The target is a UPF0033 domain-containing protein from Rhodobacterales.

Target sequence: MKADDEIDASGLLCPLPVLRLRKKMKCLEKGLVIKIFSDDPAAEIDIPHFCMEGNHKILRKNISENGPGITFYIKKC

Starting minibinder sequence: DEEFEFLAELFKIVYKNFDPSNRRQLAKAVKFIYRALKKRGFSREMIRFVAESYARNNKLFGDEKALKEFIDAVIQ

All structures here are computed, not measured, as is every verdict on whether a mutation helps, harms or maintains binding.

Round 1 makes the mutation F11M in the binder's first helix, where Phe11 rests against the target's Pro15. The variant ranks about level with the starting design, which remains the baseline. Methionine keeps Pro15 and reaches the target's Leu16, but binder Phe49 and Val50 each lose a contact, so gains and losses may cancel.

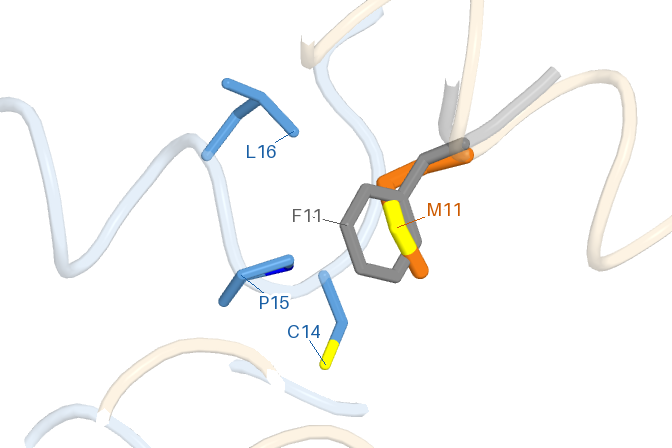
F11M near the target's Cys14, Pro15 and Leu16, with the old side chain gray, the new one orange and target residues blue. Throughout, dashed lines are the polar contacts of just the one model drawn; the discussion ignores those that don't recur across predictions.

Round 2 pairs Y54E with N57Q in helix 3. Tyr54 grazes the target's Cys14, while Asn57 lies against Cys14 and Ala42 and hydrogen-bonds to Asp46. The modelled interaction gets much weaker. Glu54 makes no lasting contact, and Gln57 keeps the packing without the hydrogen bond. Either the missing ring or the longer amide could be responsible.

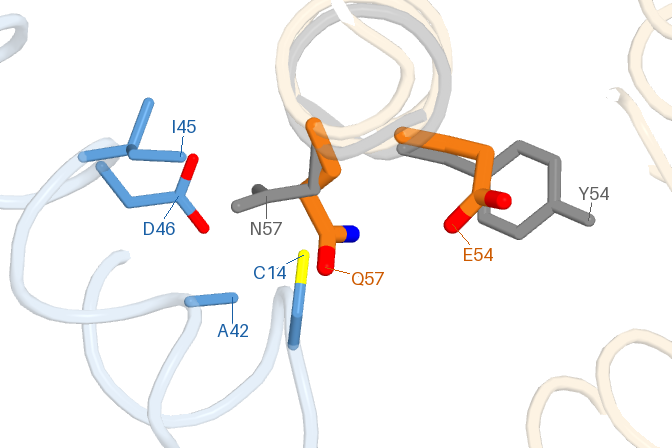
N57Q and Y54E with the target's Cys14, Ala42, Ile45 and Asp46.

Round 3 combines F11M, at the contact with target Pro15, with A51L, at a position that has no steady contact. The pair ranks lower. Leu51 also stays off the target, and binder Tyr15 loses its hydrogen bond to the backbone of Cys14. Since F11M alone was neutral, the bulkier leucine is the likelier cause, perhaps by shifting the binder's helices.

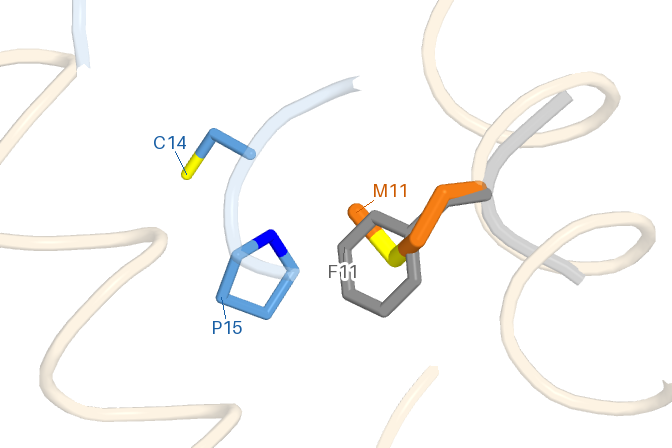
F11M beside the target's Cys14 and Pro15.

Round 4 introduces N57S and E64D. Asn57 touches the target's Cys14, Ala42 and Asp46; Glu64, in helix 4, packs against and hydrogen-bonds to His49, close to the like-charged Glu53. The calculation favors the pair, which becomes the baseline. Ser57 keeps only Cys14, and Asp64 retains the glutamate's contacts. Binder Arg56 gains a hydrogen bond to His49, and Lys59 reaches Ile45. The shorter side chains may let this region settle closer, though neither can be credited separately.

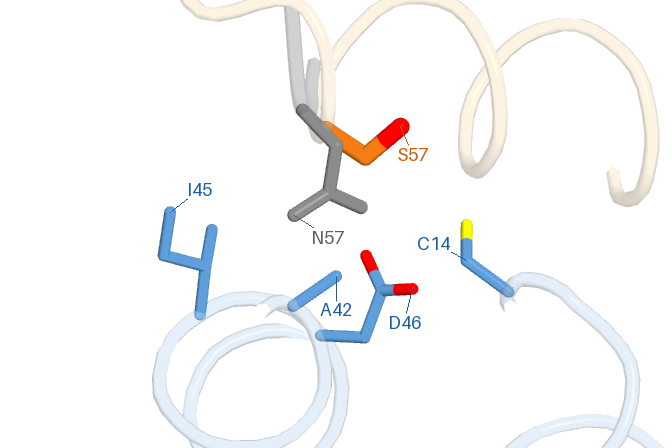
N57S with the target's Cys14, Ala42, Ile45 and Asp46.

In round 5, S53N and R56A replace a serine that hydrogen-bonds to the target's Asp46 and an arginine that lies along Ile45 and His49. The variant ranks far lower. Asn53 only brushes its neighbors, and Ala56 scarcely reaches Ile45. Losing both the hydrogen bonds and the arginine's long packing surface probably loosens this patch.

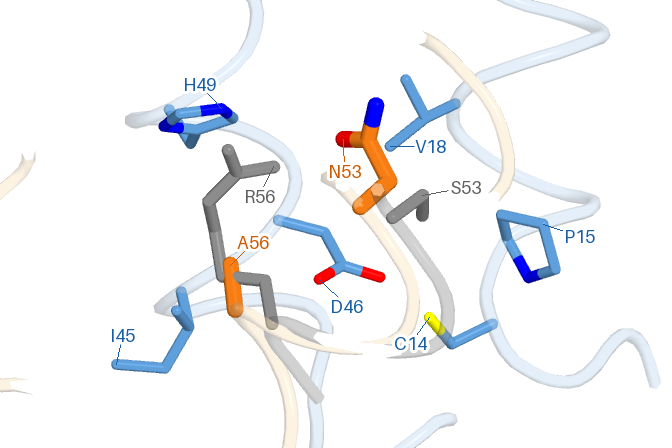
S53N and R56A with the target's Cys14, Pro15, Val18, Ile45, Asp46 and His49.

Round 6 tests F18P in a binder loop with no stable target contact. Predicted binding is essentially unchanged, and the baseline stays. Proline makes no contact either, and the loop appears to tolerate its rigidity.

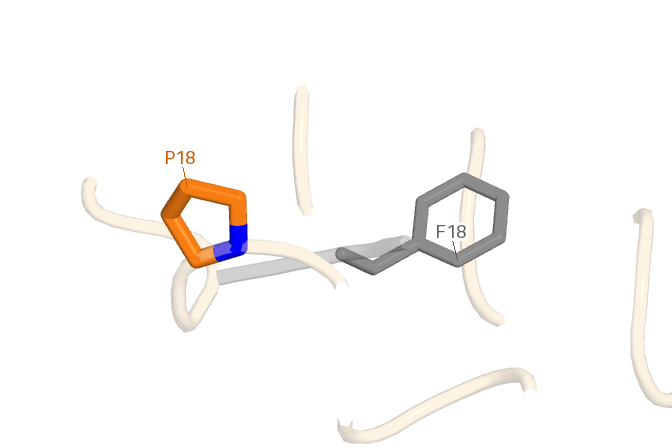
F18P, with the old binder laid onto the new pose and no target residue close enough to draw.

Round 7 joins F4R to D64E. Phe4 covers the target's Leu12, Leu16 and Arg20, and Asp64 engages His49. The pair is predicted to destabilize the complex greatly. Arg4 abandons both leucines and puts a positive charge beside Arg20. Glu64 keeps the same contacts and was present in the starting design, so position 4 is the stronger suspect.

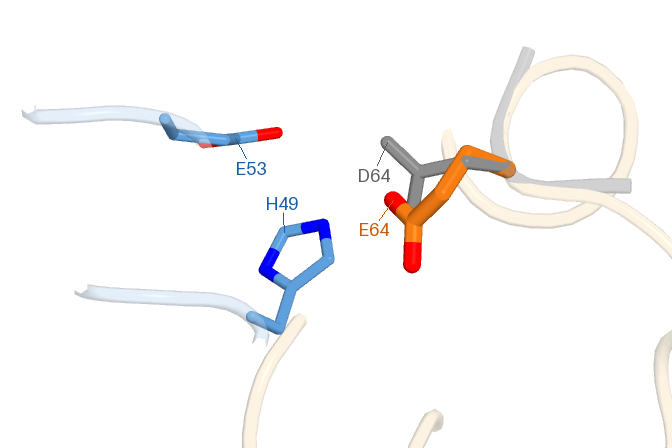
D64E beside the target's His49 and Glu53.

Round 8 makes F49W in helix 3, where Phe49 sits among the target's Val18, Leu19, Arg22 and Phe50. The calculation strongly disfavors it. Tryptophan misses Phe50, and three nearby binder contacts vanish: the Glu45 salt bridge to Arg22, Val50 against Leu19, and the Ser53 hydrogen bond to Asp46. The larger ring likely pushes the helix out of place.

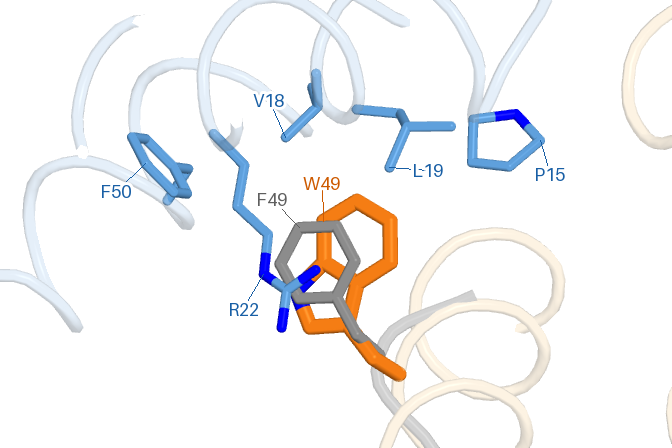
F49W among the target's Pro15, Val18, Leu19, Arg22 and Phe50.

Round 9 brings R56S and K68R. Arg56 contacts the target's Ile45 and His49, while Lys68 forms a salt bridge with Glu53. Modelled binding weakens sharply. Arg68 preserves the bridge, but Ser56 only skims Ile45 and Asp46, and the binder's polar links from Glu45 and Ser53 disappear. Together with round 5, this suggests that position 56 needs a long side chain.

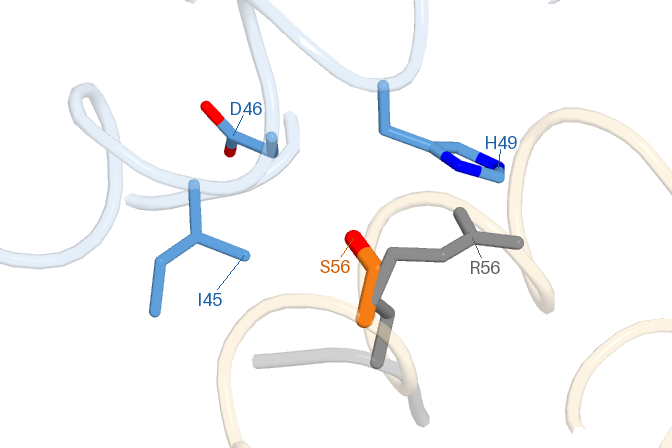
R56S with the target's Ile45, Asp46 and His49.

Round 10 returns to the ring on target Pro15 with F11H. The design ranks far below the baseline. The model cannot place it reliably, so there are no new contacts to interpret. A polar imidazole may be ill-suited to a spot that accepts phenylalanine or methionine.

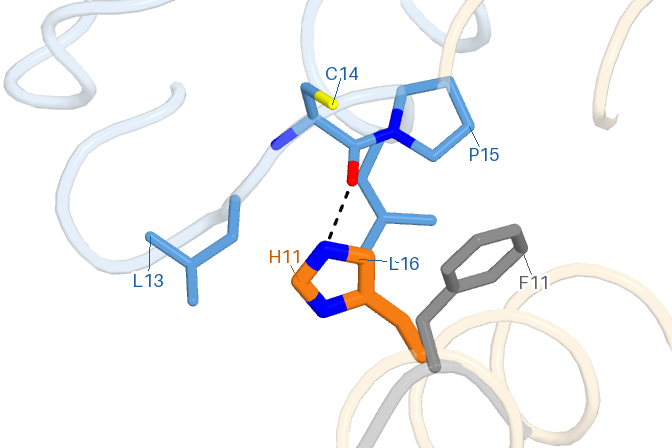
F11H near the target's Leu13, Cys14, Pro15 and Leu16.

Round 11 applies V50F and K59Q to residues touching the target's Leu19 and Ile45, respectively. The modelled interaction becomes far weaker. Gln59 holds Ile45 and Phe50 adds Pro15, but binder Phe49 loses the target's Phe50 and Ser57 loses Cys14. Crowding by the new ring is plausible, although the lost lysine charge may also matter.

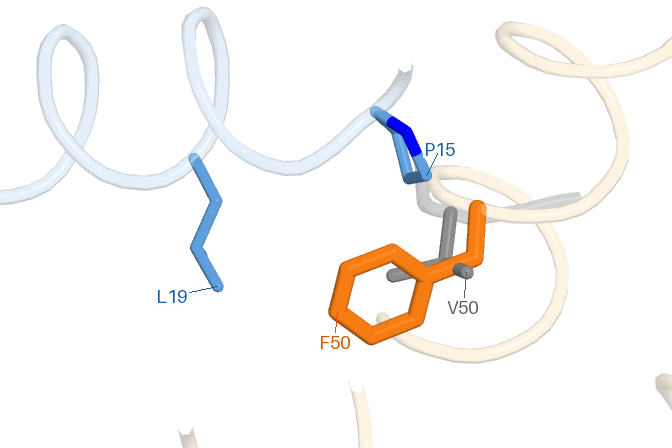
V50F beside the target's Pro15 and Leu19.

Round 12 combines L7S and F11Y. Leu7 lightly touches the target's Leu16 and Leu19, and Phe11 meets Pro15. The pair is heavily disfavored by the calculation. No trustworthy binding arrangement emerges. Both mutations bring hydroxyl groups to a nonpolar patch, where shedding water would probably be costly.

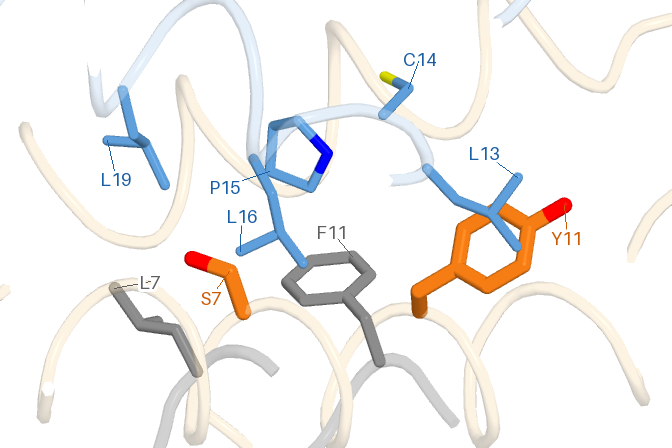
F11Y and L7S, laid onto the earlier design's pose, with the target's Leu13, Cys14, Pro15, Leu16 and Leu19.

Round 13 tries F11L with Y15A. Phe11 covers target Pro15, while Tyr15 packs against Leu13 and Cys14 and hydrogen-bonds to the latter's backbone. The variant ranks much lower. Leu11 contacts Leu13, Pro15 and Leu16, but Ala15 retains just a trace of contact with Leu13. Removing the tyrosine's ring and hydroxyl is the likelier cause, though it is not tested alone.

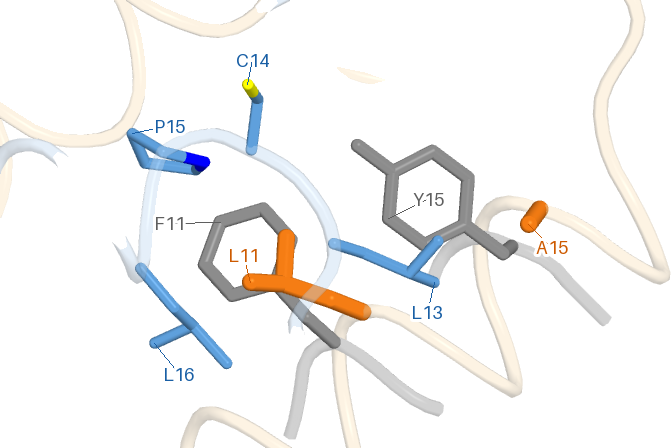
F11L and Y15A with the target's Leu13, Cys14, Pro15 and Leu16.

Round 14 makes F49Y, adding a hydroxyl to the ring that contacts the target's Val18, Leu19, Arg22 and Phe50. This is predicted to destabilize the complex severely. Tyrosine keeps Leu19 and Arg22 but loses Val18 and Phe50, suggesting that the hydrophobic pocket has no room for the extra polar group.

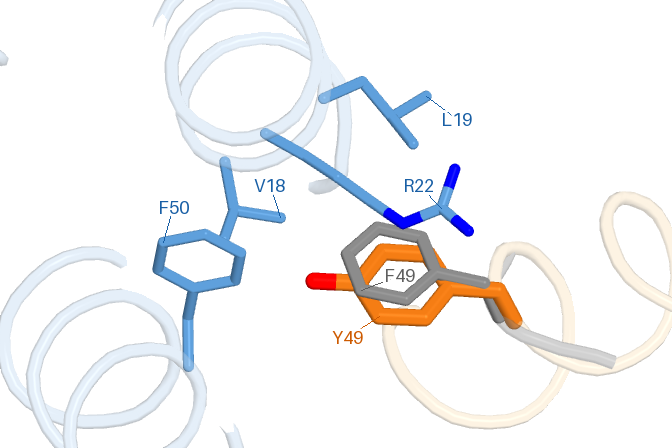
F49Y among the target's Val18, Leu19, Arg22 and Phe50.

In round 15, F49H alters the same pocket residue, and D64N removes the charge from the binder's contact with target His49. The ranking falls steeply. Asn64 keeps its contacts and avoids the like-charge pairing with Glu53. The new histidine hydrogen-bonds to Arg22 but leaves all three hydrophobic partners, and binder Glu45 loses its salt bridge. The vacated pocket probably outweighs any relief of repulsion.

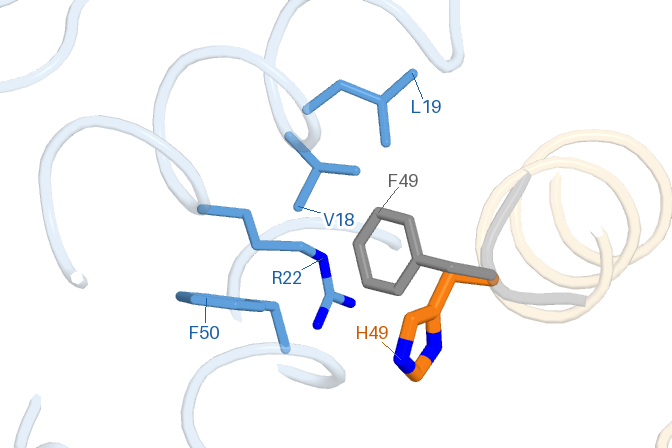
F49H with the target's Val18, Leu19, Arg22 and Phe50.

Round 16 tests L7I, where leucine makes only glancing contact with the target's Leu16 and Leu19. The modelled interaction gets stronger, and the mutation joins the baseline. Ile7 packs against Leu19, while binder Ala8 gains Leu16 and Met46 gains Arg22. Although Phe4 loses Leu12 and Tyr15 its packing on Cys14, branching nearer the backbone seems to give a better overall fit.

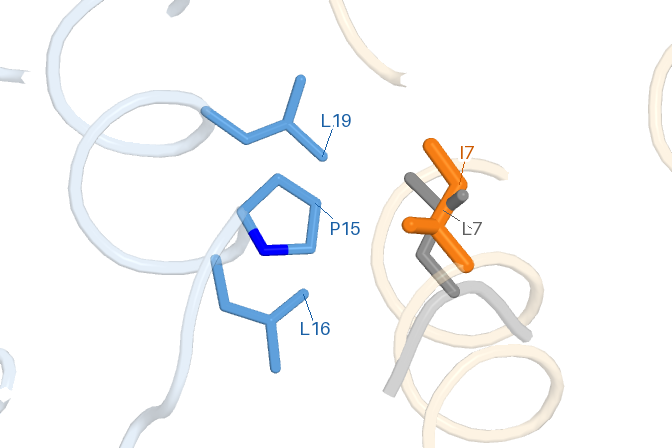
L7I near the target's Pro15, Leu16 and Leu19.

Round 17 pairs E52R with S53T. Binder Glu52 lies near the target's negatively charged Glu53, and Ser53 hydrogen-bonds to Asp46. The variant ranks higher and becomes the baseline. Arg52 makes no steady contact but removes the like-charge pairing. Thr53 trades the hydrogen bond for packing against Pro15 and Asp46, and Ile7 now also reaches Leu16. Less repulsion, the added methyl group or both could explain the gain.

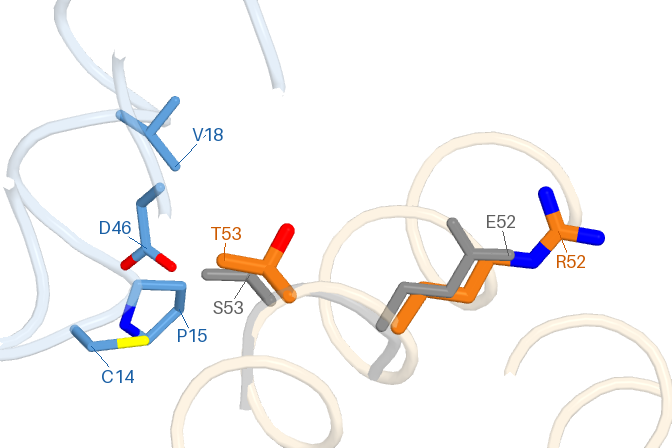
S53T and E52R with the target's Cys14, Pro15, Val18 and Asp46.

The best design carries L7I, E52R, S53T, N57S and E64D. It ranks far above the start, and its interface is predicted with confidence.

Final sequence: DEEFEFIAELFKIVYKNFDPSNRRQLAKAVKFIYRALKKRGFSREMIRFVARTYARSNKLFGDDKALKEFIDAVIQ

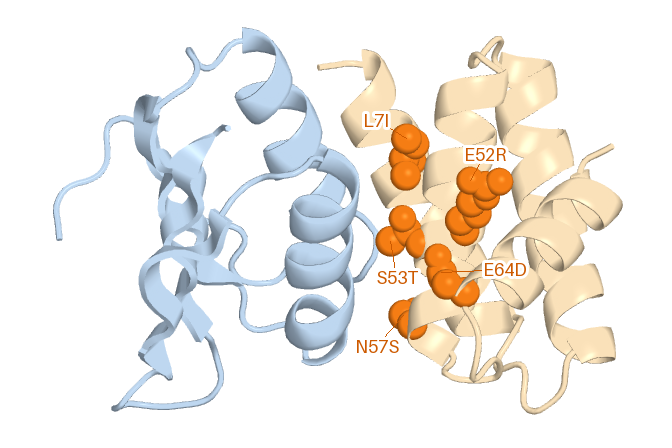
The final complex, with the target pale blue, the binder pale orange and side chains that differ from the start as orange spheres.

The predictions favor a binder that covers the target's Pro15, Leu16, Val18 and Leu19 with closely fitting nonpolar side chains. On helix 1, that means Phe4, Ile7 and phenylalanine or methionine at position 11, with Tyr15 reaching the backbone of target Cys14. On helix 3, Phe49 outranks every alternative tried, flanked by Met46, Val50 and the compact Thr53.

Around this core, the favored design sets the long binder Arg56 along target Ile45 and His49, with short side chains at 57 and 64. It pairs binder Asp1, Glu45 and Lys68 with the target's Lys23, Arg22 and Glu53, and has no acid at position 52. The calculations argue against polar or oversized rings at 49 and histidine at 11. Less directly, from paired mutations, they also disfavor positive charge at 4, extra bulk at 50 or 51, and trimming Tyr15 or Arg56.